Scientist: The target is a PqqD family protein from Bacillaceae.

Target sequence: MLLNEELARDCFYQVNKENTCKELNSQMYIWNQQNNTYYKIGEIGTVIWEYCKYPISEQQIVAMLMEDYEVSKEECEQQVEYFLAELLADNLLVKVDLKGCLE

Starting minibinder: QRPRRRVTRRTRVVVIPANGTFTIRRRVPPFFIVRISERRAGGRRIFTITETTASVSFRPRRSLLQ

A model of the two together, with the target as the first chain:
Amino acid sequence: MLLNEELARDCFYQVNKENTCKELNSQMYIWNQQNNTYYKIGEIGTVIWEYCKYPISEQQIVAMLMEDYEVSKEECEQQVEYFLAELLADNLLVKVDLKGCLE
Amino acid sequence: QRPRRRVTRRTRVVVIPANGTFTIRRRVPPFFIVRISERRAGGRRIFTITETTASVSFRPRRSLLQ
Repeated sequence: MLLNEELARDCFYQVNKENTCKELNSQMYIWNQQNNTYYKIGEIGTVIWEYCKYPISEQQIVAMLMEDYEVSKEECEQQVEYFLAELLADNLLVKVDLKGCLE
Repeated sequence: QRPRRRVTRRTRVVVIPANGTFTIRRRVPPFFIVRISERRAGGRRIFTITETTASVSFRPRRSLLQ
């Protein structure tokens, strides 16, 4: 019940595979050819990027980070929301809708 | 309403000759995102660099540190 309700309510995110990426020394390097922009992402951002290799919700990302890091839920949610919004704005992530599969 | 912000965003422009190079030497904090866009005009490389930083650090739990 609870898991299905969370999936039905959440937006899911996945990396945009059209961009080139490489991880080196726990940092992600991404090139978006469409906007001719290079990106360098820090350690936690890189962890989030790795989670997003498969469709994942903001809530799931927060839960996984809190398992490994000392951070309050509110603080983690704020940082994750900001980070996802930044990547979405540059088409480094895409939204995936799983509602159609359940309905 | 004032947003709850611990994120700083700044943008700067760097102009160098066509054969020039530059290095961003900053180590990257946990949520740091550096955007580097290039355009060329008048025999110059014009970079727009946008940096975002967070003031909050995520400390690894002891189990993660091994």

Colleague: All structures and effects here come from computation, not from experiment.

Scientist: What happens with binder changes R to Y at position 6, I to Q at 33 and F to L at 58?

Colleague: They are predicted to diminish binding, and no reliable pose emerges. Originally, the binder's I33 rests on target F83 and E86, and its F58 sits among target I44, Y69 and V71. Weaker hydrophobic packing is plausible, but no single change can be blamed.

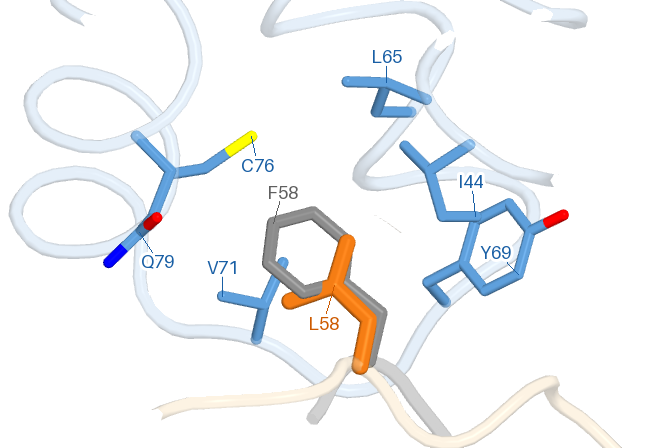
F to L at position 58, old side chain gray and new orange, with target residues including I44, Y69 and V71 in blue. In every panel, a dashed line is a polar contact in that particular model; the discussion ignores those that don't recur across predictions.

Scientist: And in the strands, I to E at position 33, V to I at 34 and T to L at 52?

Colleague: Predicted affinity is far lower, and the binder cannot be placed with confidence. Glutamate at 33 might repel target E86, though the other changes could also matter.

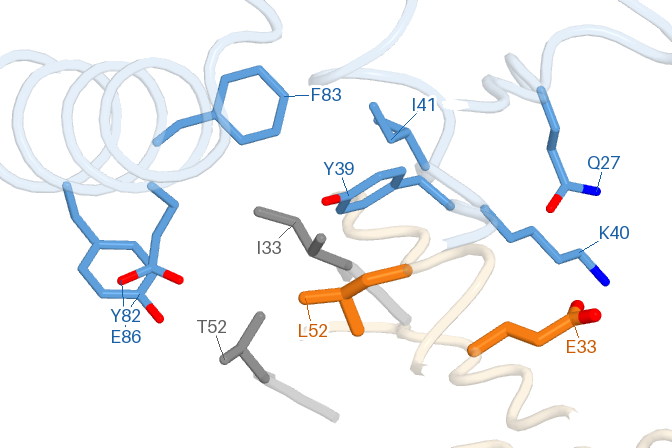
T to L at 52 and I to E at 33, overlaid on the earlier pose, with target Y82, F83 and E86.

Scientist: V to A at loop position 56?

Colleague: That is predicted to be neutral. Alanine still touches target E75 and also meets Q79, so valine's extra bulk seems dispensable.

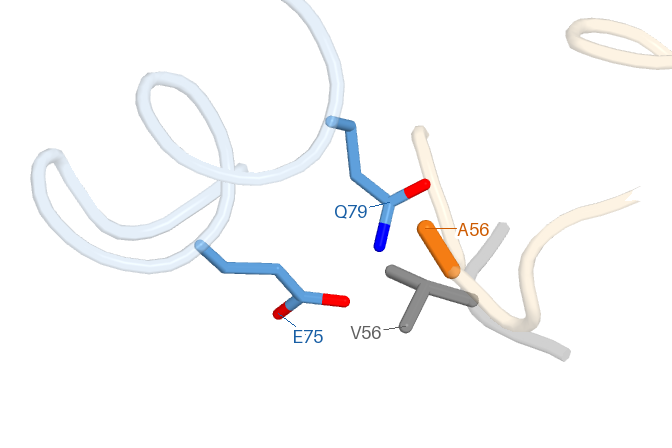
V to A at 56, with target E75 and Q79.

Scientist: F to N at loop position 31?

Colleague: It is predicted to boost binding greatly and becomes the baseline. Phenylalanine lay against target I44, I48, Q79 and F83; asparagine keeps only Q79 of these and adds a backbone hydrogen bond to Y82. That tyrosine also gains hydrogen bonds from binder T52 and packing from A54. A smaller, polar residue may let this region settle better.

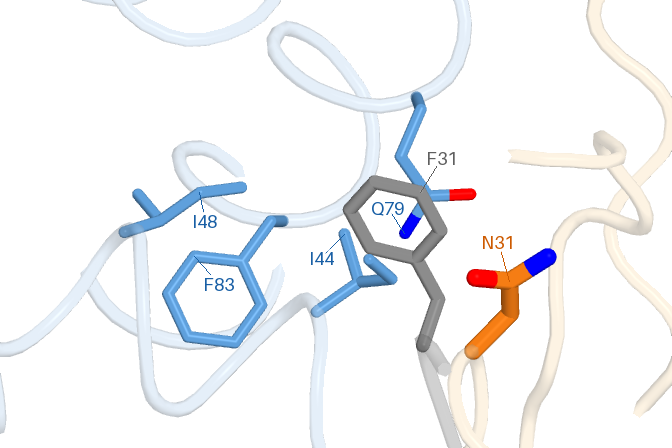
F to N at 31, with target I44, I48, Q79 and F83.

Scientist: In the same loop, P to I at position 29?

Colleague: This is expected to hurt badly. Both residues only graze target G42, so direct contact doesn't explain it. Binder I24, R26 and R27 lose hydrogen bonds to target K40 or N25, suggesting that proline's rigid ring holds the loop in shape.

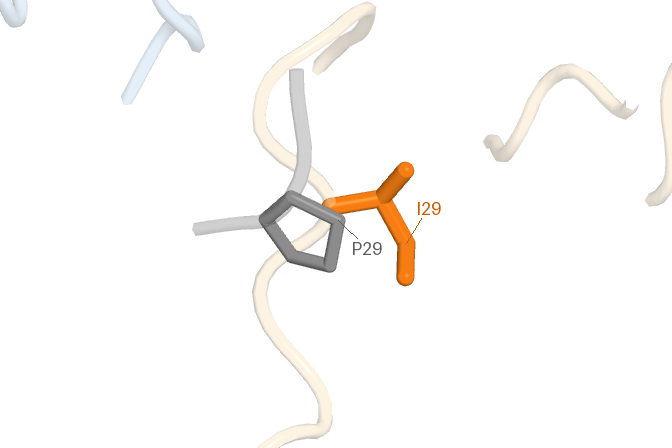
P to I at 29, with no target residue near enough to draw.

Scientist: What about N to I at position 31?

Colleague: Predicted affinity is much lower. Isoleucine reaches target I44 and F83, as phenylalanine did, and the backbone hydrogen bond to Y82 disappears. Hydrophobic bulk here may displace the loop.

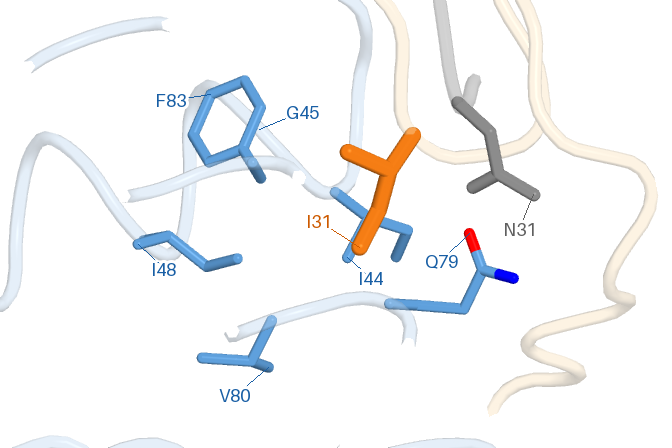
N to I at 31, with target I44, Q79 and F83.

Scientist: Next door, F to G at position 32?

Colleague: The change is predicted to be beneficial and joins the baseline. The backbone hydrogen bond with target G42 survives, and binder I33 now contacts target I41. Phenylalanine's ring had no steady partner on the target, and glycine's flexibility may ease the loop into the following strand.

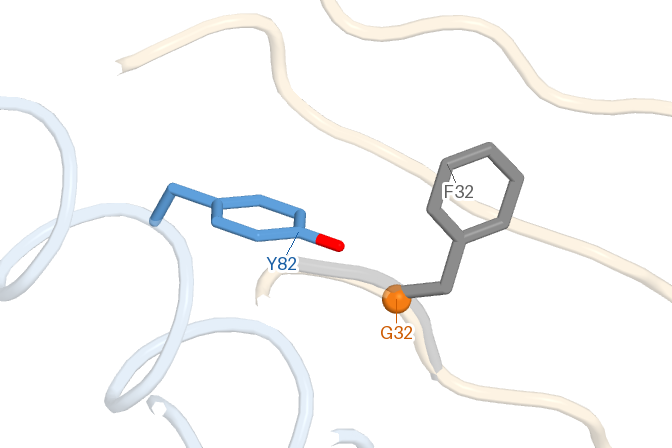
F to G at 32, with target Y82.

Scientist: R to I at position 27, E to D at 38 and R to L at 61?

Colleague: Together they are expected to hurt. Aspartate preserves the backbone bonds to target N36, but replacing the loop arginines removes hydrogen bonds to the target backbone, at N25 for position 27 and at M66, E67 and Y69 for 61. Aliphatic side chains cannot supply these, which may explain the drop.

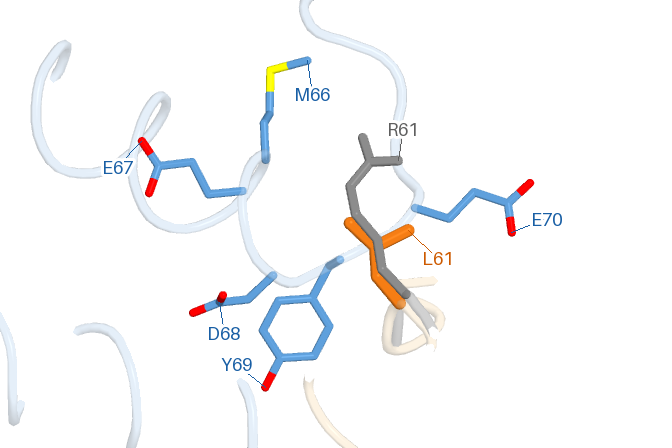
R to L at 61, with target M66 through E70.

Scientist: R to P at position 4, near the N-terminus?

Colleague: Predicted affinity hardly moves. In this baseline the arginine has no stable target contact, and proline's new packing against target Q78 brings no evident gain.

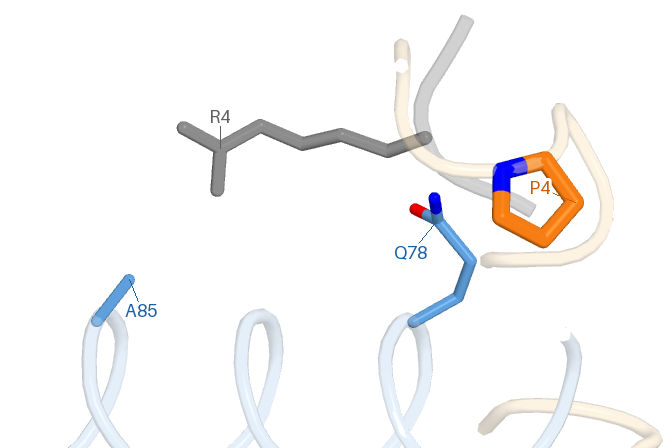
R to P at 4, with target Q78 and A85.

Scientist: R to L at position 5, I to Y at 24 and A to T at 54?

Colleague: Predicted affinity is higher, and all three enter the baseline. Leucine gives up a hydrogen bond to target Q78 but lies against both Q78 and Y82. Tyrosine trades a backbone bond to target K40 for packing against it. Threonine, in the third strand, keeps contact with target Y82 and hydrogen-bonds to Q79. Fuller coverage of that helix may help, though the contributions cannot be separated.

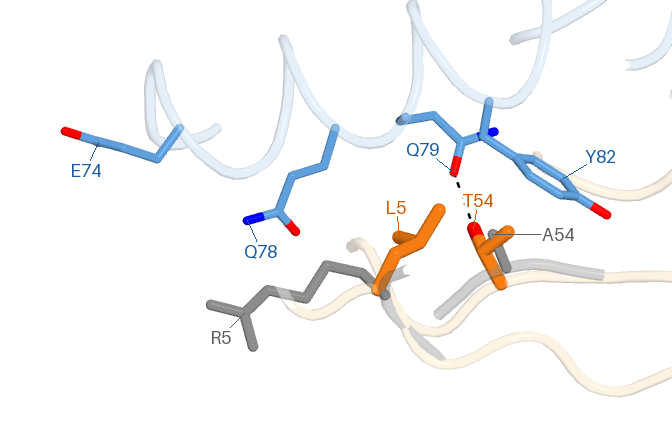
R to L at 5 and A to T at 54, with target Q78, Q79 and Y82.

Scientist: In the loops, R to S at position 27, V to D at 28 and S to Y at 57?

Colleague: This variant is predicted to be deleterious. Serine loses target Q27, and aspartate replaces valine's packing on target K40, I41 and G42 with a salt bridge to K40. Position 57 remains peripheral. The charge pair apparently fails to repay the lost packing.

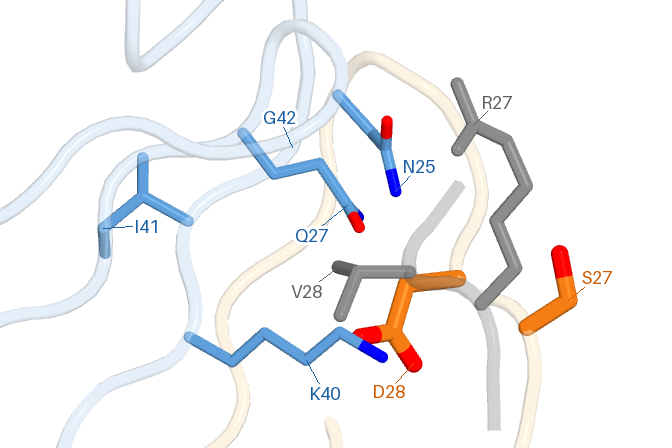
V to D at 28 and R to S at 27, with target Q27, K40, I41 and G42.

Scientist: R to F at loop position 59?

Colleague: It is expected to make little difference. The salt bridge to target E70 goes, while packing and the backbone bond with E70 remain, so the charge looks optional.

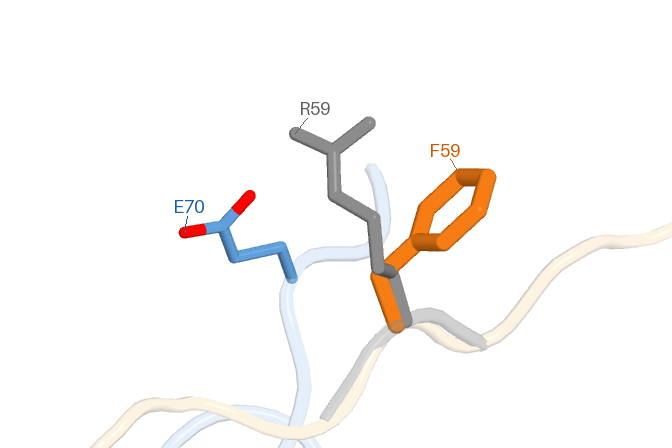
R to F at 59, with target E70.

Scientist: V to M at position 7, in the first strand?

Colleague: The prediction is neutral. Either hydrophobic side chain leans on target Y82, and the longer one finds no additional partner.

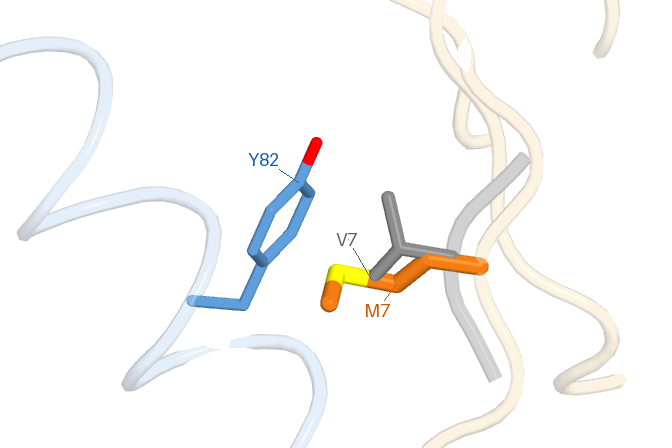
V to M at 7, with target Y82.

Scientist: I to M at position 33, in the second strand?

Colleague: Predicted binding stays about level. Methionine covers the same target residues, I41, F83 and E86, suggesting that this site accepts more than one nonpolar shape.

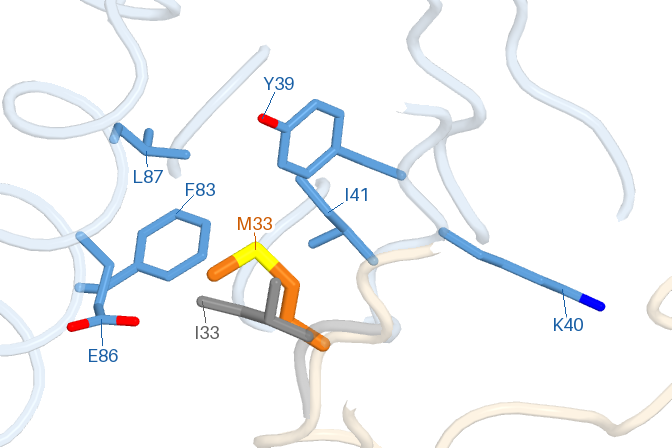
I to M at 33, with target I41, F83 and E86.

Scientist: R to E at position 26, N to Y at 31 and E to H at 38?

Colleague: The set is predicted to diminish binding. Glutamate keeps the backbone bond to target K40, while histidine loses one to N36. Tyrosine bonds through its backbone to target Y82 but also presses on I44, I48 and F83. That echoes the other bulky residues at 31, although its effect isn't isolated here.

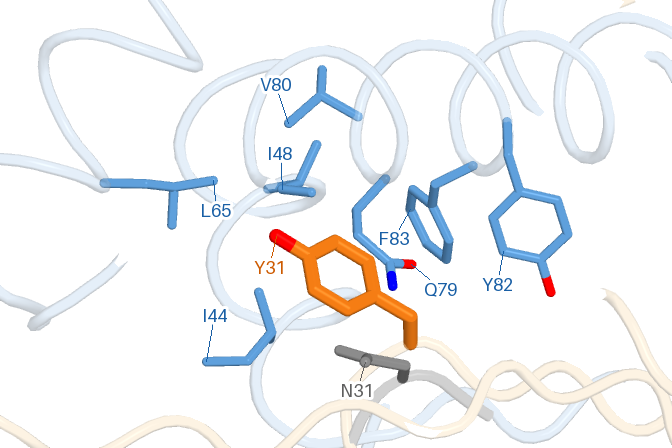
N to Y at 31, with target I44, I48, Y82 and F83.

Scientist: P to R at position 3, L to R at 5 and P to F at 30?

Colleague: Predicted affinity is lower. Position 3 loosens its contact with target Q78, while arginine at 5 hydrogen-bonds to that residue's backbone. Phenylalanine adds packing on target E43, I44 and Y69, but binder N31 loses target Q79. Removing two prolines may cost loop rigidity; the contacts alone don't settle it.

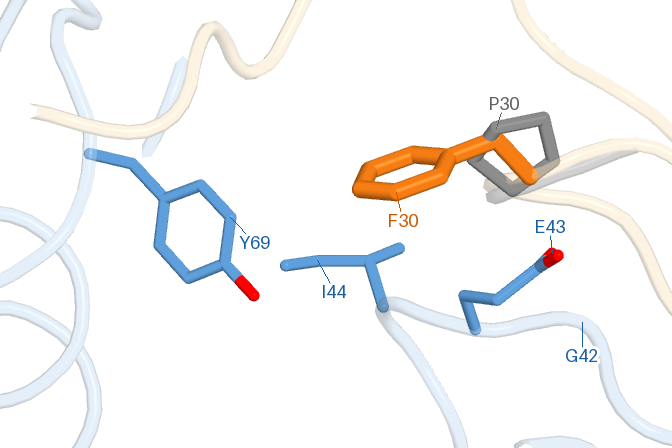
P to F at 30, with target E43, I44 and Y69.

Scientist: R to T at position 4?

Colleague: No real shift in binding is predicted. Both residues merely brush target Q78, as suits a tolerant position at the rim.

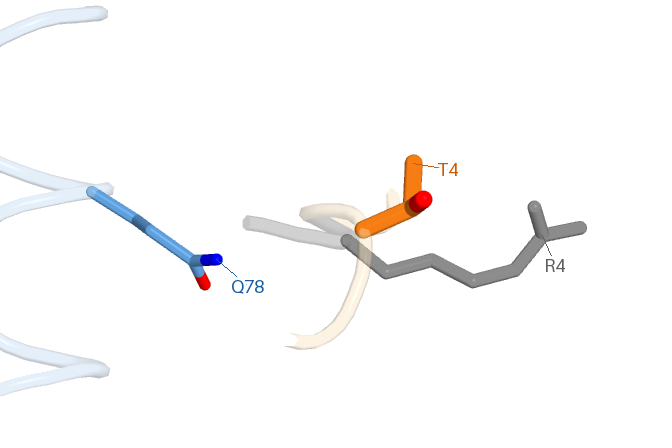
R to T at 4, with target Q78.

Scientist: R to S at position 35, in the second strand?

Colleague: It is predicted to be neutral. Serine retains contact with target Y39 but gives up salt bridges to E86 and D90. Those may be worth little in competition with water, or a new hydrogen bond from binder R9 to target Y82 may compensate.

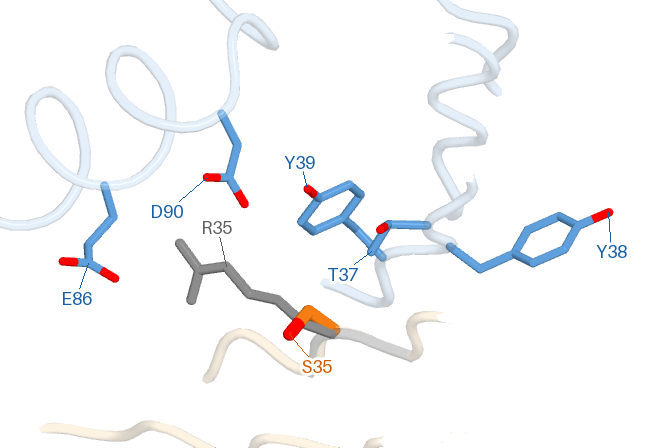
R to S at 35, with target Y39, E86 and D90.

Scientist: E to Q at position 38, along that strand?

Colleague: Expected affinity is about the same. One hydrogen bond to target N36 is lost, but the backbone pairing with it persists, and that needs no charge.

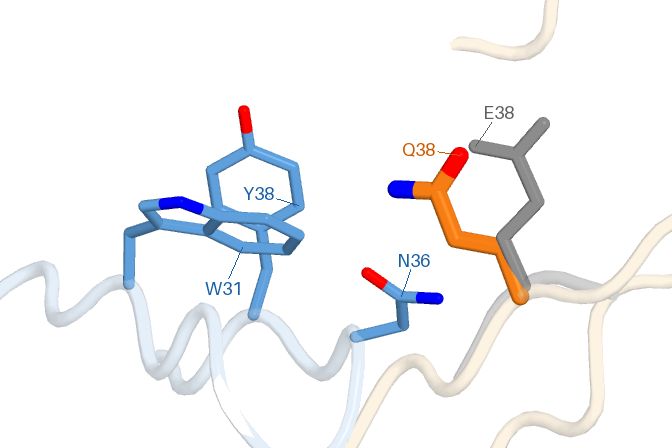
E to Q at 38, with target W31, N36 and Y38.

Scientist: Which design ranks best overall?

Colleague: The baseline carrying L5, Y24, N31, G32 and T54, with none of the neutral changes. Its interface is confidently modelled, and its predicted affinity is far higher than the start's.

Final sequence: QRPRLRVTRRTRVVVIPANGTFTYRRRVPPNGIVRISERRAGGRRIFTITETTTSVSFRPRRSLLQ

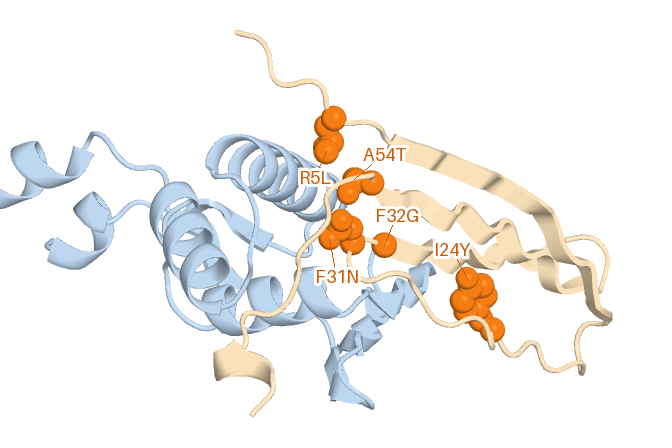
The final complex, target pale blue and binder pale orange, with side chains that differ from the start as orange spheres.

Scientist: What does this target want from a binder?

Colleague: The predictions favor backbone pairing of binder positions 32, 34, 36 and 38 with target G42, K40, Y38 and N36. The clearest preferences lie in the loop leading into that strand: proline at 29, small polar asparagine at 31 and glycine at 32.

With less certainty, since the evidence comes largely from combined changes, they favor nonpolar side chains at binder positions 28 and 33, phenylalanine at 58, a hydrogen-bonding arginine at 61 and tyrosine at 24. Leucine at 5 and threonine at 54 cover the target helix around Y82.

They argue against bulky hydrophobic residues at 31, replacing the proline at 29 and, tentatively, acids at 28 or 33. The salt bridges from 35 and 59 each appear dispensable, and extra contacts alone are no guarantee of higher predicted affinity.